Student: The target is the HTH-type transcriptional regulator SarZ from Aerococcaceae: MNKIKEVESLKAYIGLKRTTNRIEADTRKLIAKYKLNMNEFAILEFLLHKGPATMQVLKEGILAANTSITYIVDKLCEKNYIVREFDSKDRRIINVSLTEQGRELISELFPIHAEQLTEAFEHISLEEMGQLRHLLKKINGISSNF

The starting antibody Fv is: VH: QVQLQESGPGLVKPSETLSLTCTVSGFSVKNHSWHWVRQAPGKGLEWLGVILIGGIRYYNTPFTSRLTISVDTSKNQFSLKLSSVTAADTAVYYCARGRLGLAEHWGQGTLVTVSS VL: EIVLTQSPDFQSVTPKEKVTITCRASQSVYSRLHWYQQKPDQSPKLLIKHASTLESGIPSRFSGSGSGTDFTLTINSLEAEDAATYYCQQSKSDSVTFGQGTKLEIK

This is the structural model for those sequences.
Amino acid sequence: MNKIKEVESLKAYIGLKRTTNRIEADTRKLIAKYKLNMNEFAILEFLLHKGPATMQVLKEGILAANTSITYIVDKLCEKNYIVREFDSKDRRIINVSLTEQGRELISELFPIHAEQLTEAFEHISLEEMGQLRHLLKKINGISSNF
Amino acid sequence: QVQLQESGPGLVKPSETLSLTCTVSGFSVKNHSWHWVRQAPGKGLEWLGVILIGGIRYYNTPFTSRLTISVDTSKNQFSLKLSSVTAADTAVYYCARGRLGLAEHWGQGTLVTVSS
Amino acid sequence: EIVLTQSPDFQSVTPKEKVTITCRASQSVYSRLHWYQQKPDQSPKLLIKHASTLESGIPSRFSGSGSGTDFTLTINSLEAEDAATYYCQQSKSDSVTFGQGTKLEIK
């Protein structure tokens, strides 16, 4: 067993967790101005960039593995930021899409969020960002879905 | 095309409440964020506050106890109430459509004088 | 509170000159710095957003630059109609602040 690898793996994990927690704290503070939580924001962000989507696509596309997607969508519908509608080609399929109010909301928030992410990595060069992204893909053994 | 027009009394007595309305055309008032900014005669611009999409309000610190911003969706208007005014509140008051922290369309402004 | 200090407070200028106005923030506002023009007896008008993005309909002689704490508004060839007061404004904090203004007059 490689004891050095074990110690460095624990350090890397702690670093990832601390970095994620810090970035998410900034995001939570931003979206709280609109009474949104991270799960609601993730759905709005997804719909902004990917367009209308089925409930299953949303569930797979956001990082909210331990929360019911139906509950989150219900809350956003109550706020009038998204709507459900039957697919025009198959009525058994329900699509979720942004309302005009929801689109204006996320279009205001997303540029600020993107700038906060840029701030979080301000001391990391573009070359180092590429290295970091490569290593994260390697750890996960998957390609980006974005 | 967005058009904003401030309206309200031009003269307010000290200790009373200054009340202004901004009438919006071209866009639904509920789908955007709305600012109030004022400018004392010969002075610079002073931000008063904003009402965000969804109804949440942020007020500039000196005004938090005196300022109320509200929306009337049926009339497509938003409004300002500033209580307990003094001569220091004499200014041109502007309404503006914006985003959080950015005012991109401005009304014409209305002068409010606080005097006995 | 983030304080914005503009320089100069006042400048008397000749048409066709290059004019530079600066805005210094008391702490980093990253690129969340905007410029407004206010002509006498008129409402402010947005010129430049996010430090360097020219608003639609604004003449190309206007440009903005900078990030962090130091920002510049430039008018490359002044027109008589550019006589106005110019304000910088930051949107980094929850509480919006403006610079004190820079007044440009024609000689």

Where do they meet?

Tutor: The site has an acidic, largely helical stretch from Glu100 to Glu119, and a patch formed by Lys33, Tyr34 and Lys35. Antibody residues are marked VH or VL and numbered sequentially along each chain; unmarked residues are the target's. All structures and binding effects here are computed, with nothing measured in an assay.

Student: What does VH Ala103→Pro do? This CDR-H3 alanine has no lasting contact with SarZ.

Tutor: It is predicted to strengthen binding greatly, and the mutant becomes the current lead. Proline makes no lasting contact either, but VH Arg99 gains contact with Ile112 and a salt bridge to Glu115, and VL Tyr30 reaches Glu122. VH Leu100 stops resting against Lys33 and Glu108. Proline's constrained backbone may hold the loop in a more useful shape.

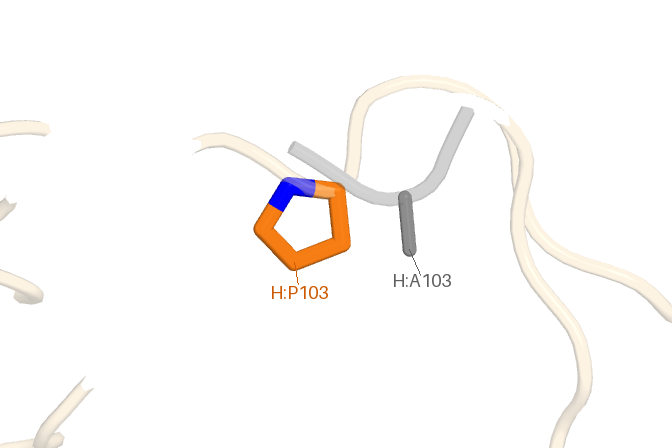
VH Ala103→Pro, with no target residue near enough to draw; close-ups show old side chains in gray, new ones in orange and target residues in blue. Dashes in these pictures mark polar contacts in a single prediction; the text counts only contacts that most of the models share.

Student: And VH Tyr58→Leu, in CDR-H2, where tyrosine lies against Lys33?

Tutor: It ranks higher and is carried forward. Leucine only grazes Lys33, while VH Gly54 gains a backbone hydrogen bond to Lys35. VH Asn31 loses a hydrogen bond to Glu100, VH Ile53 leaves Gln101, and VH Ile56 leaves Tyr34. Removing the ring may let CDR-H2 settle differently.

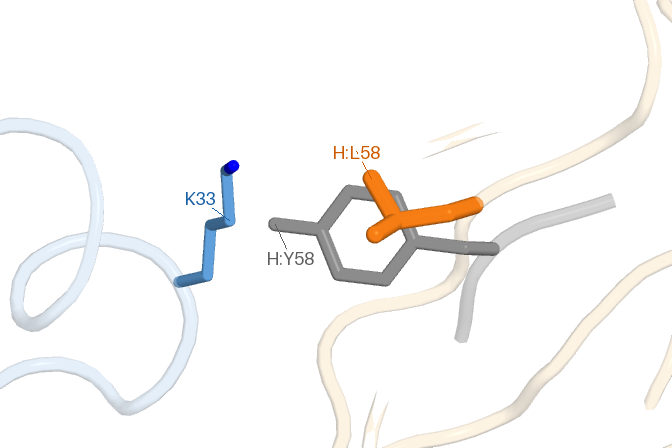
VH Tyr58→Leu beside target Lys33.

Student: What about VH Leu58→Trp, replacing that lightly touching leucine?

Tutor: Predicted affinity is lower, so leucine stays. Tryptophan restores close contact with Lys33, but the VH Gly54 bond to Lys35 disappears. Both aromatic versions lack that bond, suggesting that bulk here interferes with it.

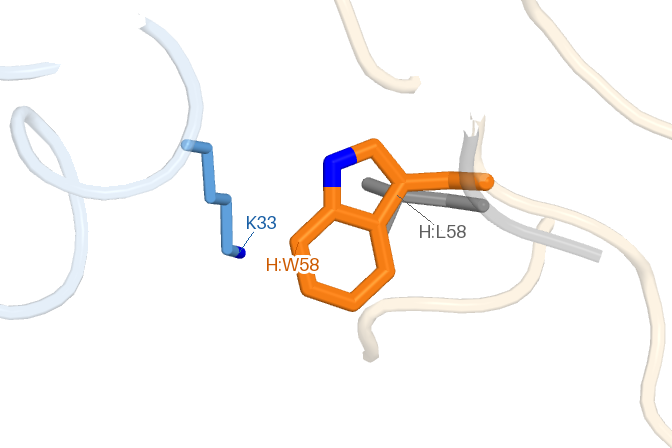
VH Leu58→Trp beside target Lys33.

Student: In the same loop, VH Ile56 rests against Lys33 and Lys35. How does VH Ile56→Thr fare?

Tutor: It comes out ahead in the prediction and joins the current lead. Threonine gives up Lys35 but stays against Lys33 and hydrogen-bonds to its backbone. A small polar side chain probably suits that exposed backbone better than a hydrocarbon does.

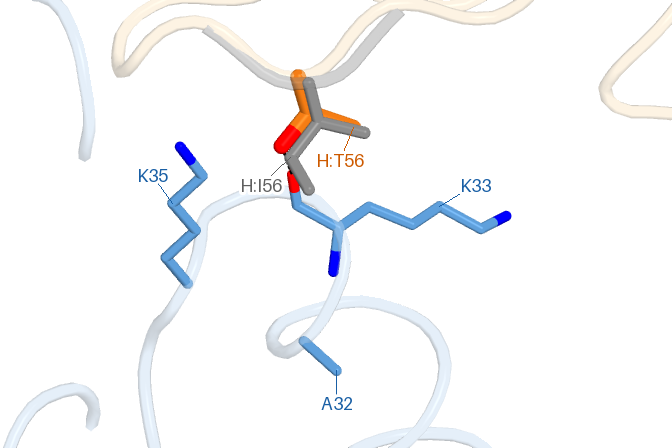
VH Ile56→Thr with target Ala32, Lys33 and Lys35.

Student: What of VH Ser33→Ile? This CDR-H1 serine hydrogen-bonds to Glu108.

Tutor: The predicted effect is strongly negative, and serine is retained. Isoleucine touches Tyr34 and Glu108 but cannot supply the hydrogen bond, and VH Arg99 loses Ile112 and its Glu115 salt bridge. The larger, nonpolar group may both deprive Glu108 of a partner and displace CDR-H3.

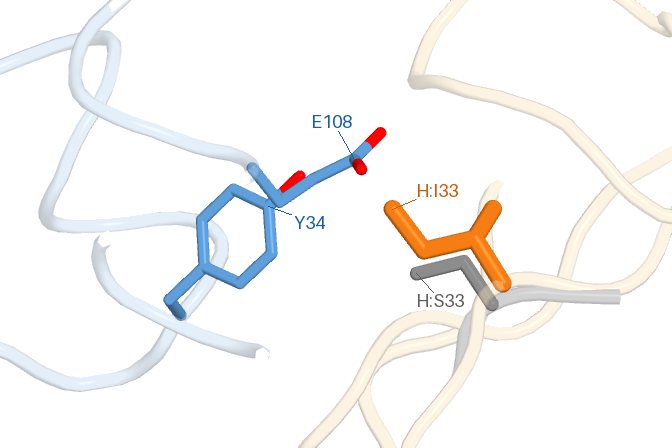
VH Ser33→Ile with target Tyr34 and Glu108.

Student: VH Gly55, in CDR-H2, just brushes Lys35. What happens with VH Gly55→Glu?

Tutor: Predicted affinity is about the same, so the current lead stands. Glutamate also only brushes Lys35, forming no salt bridge. It probably points toward solvent.

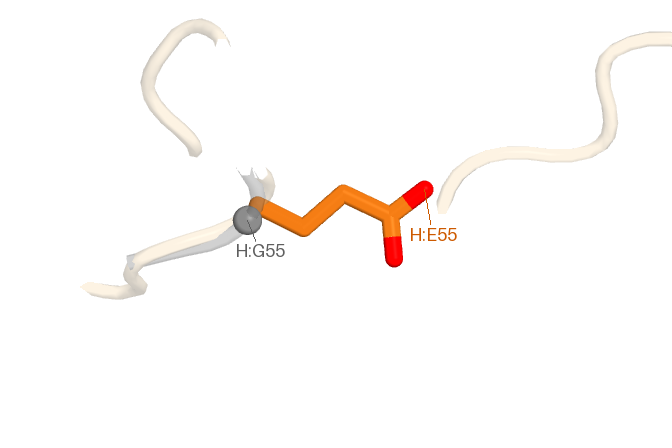
VH Gly55→Glu, with no target residue near enough to draw.

Student: And VH Arg99→Tyr, in CDR-H3? Arginine lies along Glu108 and Ile112 and pairs with Glu115.

Tutor: That mutant ranks lower and is set aside. Tyrosine contacts Glu108 and Pro111, losing Ile112 and the salt bridge. A neutral ring seems less suited to this acidic surface than a flexible, positive chain that reaches Ile112.

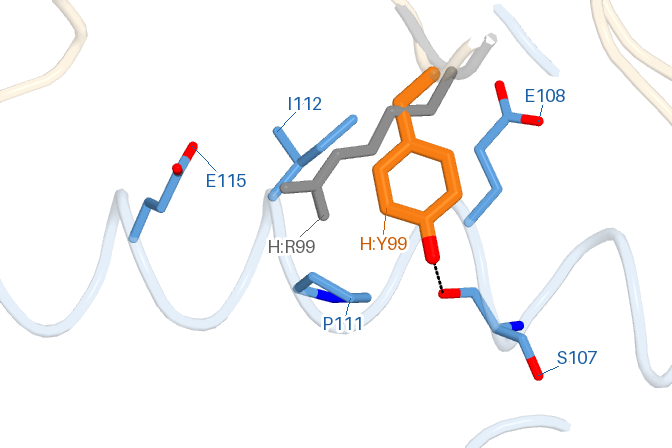
VH Arg99→Tyr with target Ser107, Glu108, Pro111, Ile112 and Glu115.

Student: In CDR-H1, VH His32 sits against Glu104. What does VH His32→Glu do?

Tutor: It is predicted to weaken binding, so histidine stays. The new carboxylate lies near Glu104 and Glu108, making charge repulsion the likely cause.

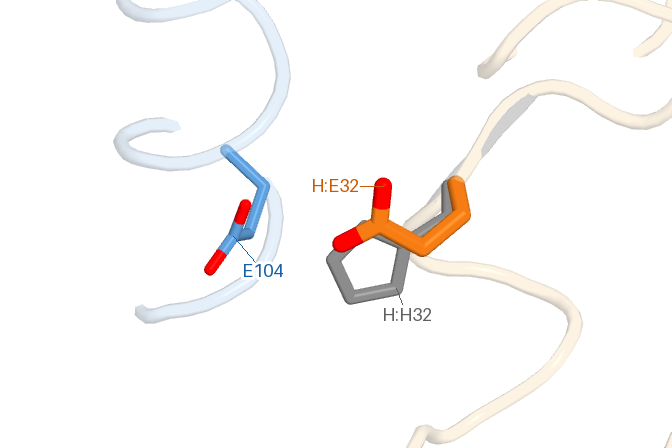
VH His32→Glu beside target Glu104.

Student: How about VL Asp94→Ile? This CDR-L3 aspartate nestles against Lys33 in a salt bridge.

Tutor: It comes out far behind in the prediction and is dropped. Isoleucine touches Lys33 and Tyr34, but the charge pair is gone, and VH Arg99 loses Ile112 and its bridge to Glu115. Nonpolar contact apparently cannot replace a salt bridge that may also help orient the Fv.

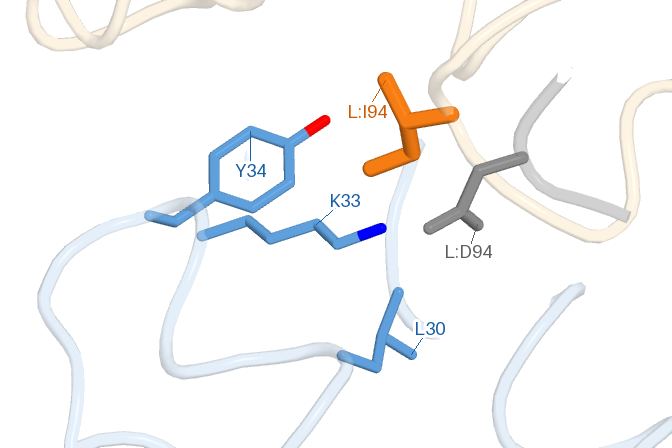
VL Asp94→Ile with target Leu30, Lys33 and Tyr34.

Student: VL Arg32, in CDR-L1, forms salt bridges with Glu115 and Glu119. What follows from VL Arg32→Gly?

Tutor: The predicted effect is roughly neutral, and the current lead keeps arginine. Glycine has no stable contact, but VL Lys92 now meets Glu119 in a salt bridge, which may offset the loss.

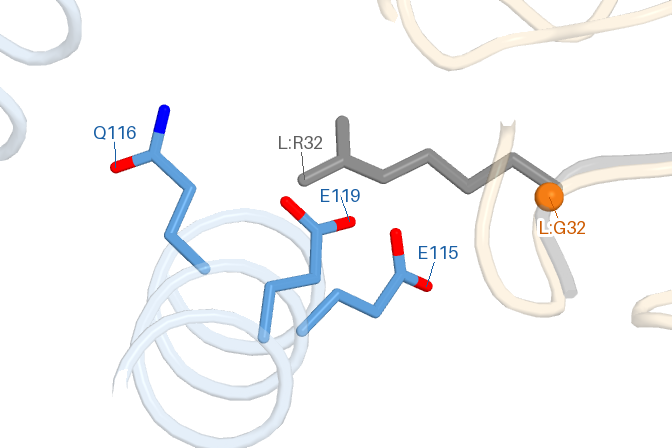
VL Arg32→Gly with target Glu115, Gln116 and Glu119.

Student: And VH Gly55→Asp, back at the glycine that skims Lys35?

Tutor: It ranks about level, so glycine remains. Like glutamate, aspartate scarcely reaches Lys35, suggesting that this position is too peripheral for a negative charge to help.

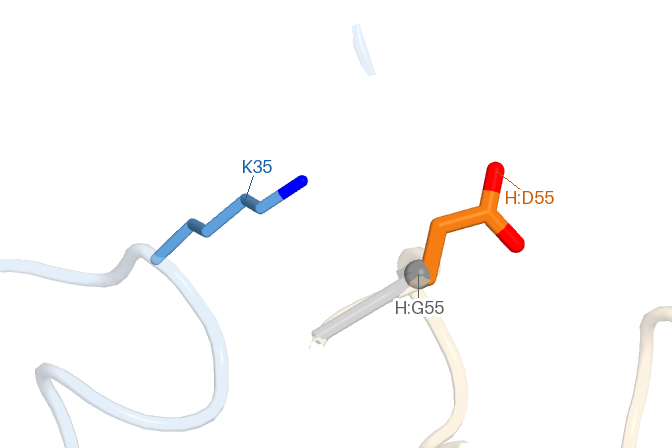
VH Gly55→Asp near target Lys35.

Student: What about VH Lys30→Thr, in CDR-H1? Lysine makes a backbone hydrogen bond to Gln101.

Tutor: Predicted binding hardly changes, and the mutation is not kept. Threonine makes the same bond, which presumably depends little on the side chain.

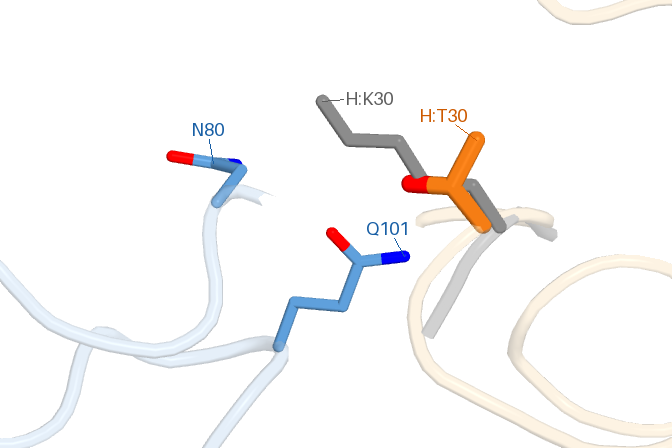
VH Lys30→Thr with target Asn80 and Gln101.

Student: VH Gly54 has that CDR-H2 backbone bond to Lys35. How does VH Gly54→Gln compare?

Tutor: Predicted affinity is lower, leaving the current lead in place. Glutamine hydrogen-bonds to the backbone of Lys33 and Tyr34 and contacts Tyr34 and Leu105, while VH Ile53 also meets Tyr34. However, the Lys35 bond goes, VH Lys30 and VH Asn31 lose Gln101, and VH His32 loses Glu104. Making room for glutamine may pull CDR-H1 off the helix.

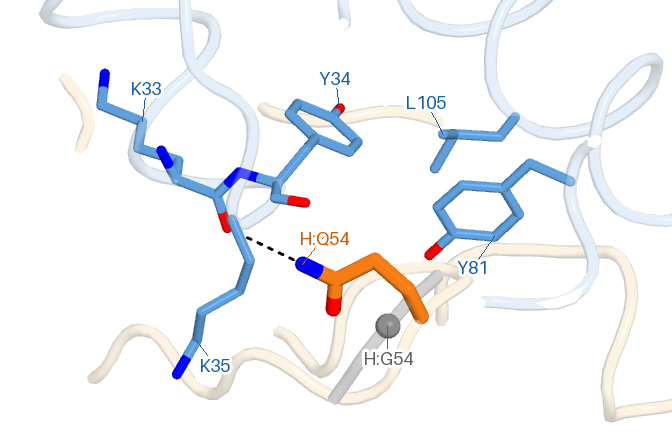
VH Gly54→Gln with target Lys33, Tyr34, Lys35, Tyr81 and Leu105.

Student: And VH Arg99→Lys, at the arginine spanning Glu108, Ile112 and Glu115?

Tutor: It comes out about even in the prediction, so arginine stays. Lysine keeps Glu108 and Ile112 without the Glu115 salt bridge. Taken with tyrosine, this suggests that positive charge or contact with Ile112 matters more than that particular bridge.

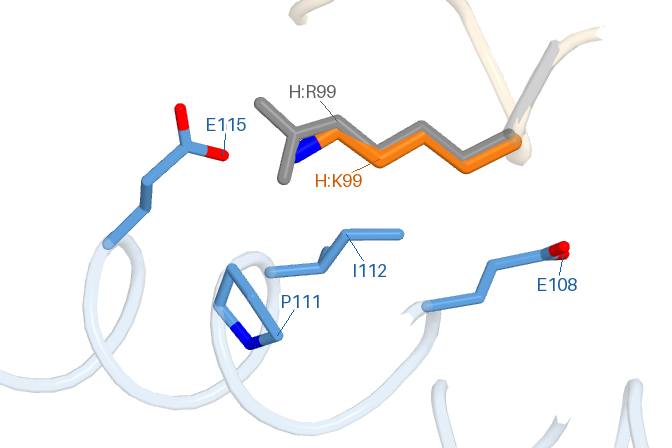
VH Arg99→Lys with target Glu108, Pro111, Ile112 and Glu115.

Student: Which design ranks highest overall?

Tutor: The one combining VH Ala103→Pro, VH Tyr58→Leu and VH Ile56→Thr. It ranks far above the start, and its interface is predicted with confidence.

Its sequence is: VH: QVQLQESGPGLVKPSETLSLTCTVSGFSVKNHSWHWVRQAPGKGLEWLGVILIGGTRLYNTPFTSRLTISVDTSKNQFSLKLSSVTAADTAVYYCARGRLGLPEHWGQGTLVTVSS VL: EIVLTQSPDFQSVTPKEKVTITCRASQSVYSRLHWYQQKPDQSPKLLIKHASTLESGIPSRFSGSGSGTDFTLTINSLEAEDAATYYCQQSKSDSVTFGQGTKLEIK

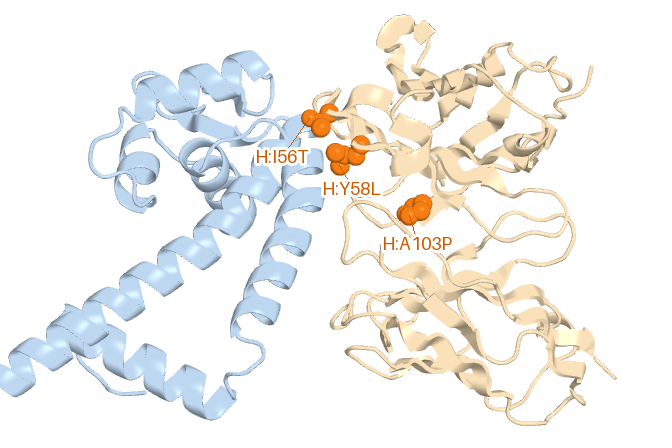
The final complex, with the target pale blue, the Fv pale orange and side chains that differ from the start as orange spheres.

Student: So what does this target want from a binder?

Tutor: Along the acidic helix, the predictions favor a small hydrogen-bonding residue at VH 33 for Glu108, histidine over glutamate at VH 32, and a long, positive side chain at VH 99. Glu119 finds a positive partner in either VL Arg32 or VL Lys92. Around Lys33 and Lys35, they favor aspartate at VL 94, threonine at VH 56, glycine at VH 54 and leucine at VH 58. Proline at VH 103 seems to help indirectly, while VH 30 and VH 55 tolerate the changes tried.

They disfavor isoleucine in place of the polar partners of Glu108 and Lys33, negative charge facing Glu104, aromatic rings at VH 58 or VH 99, and bulk at VH 54 that gains local contacts at a neighboring loop's expense.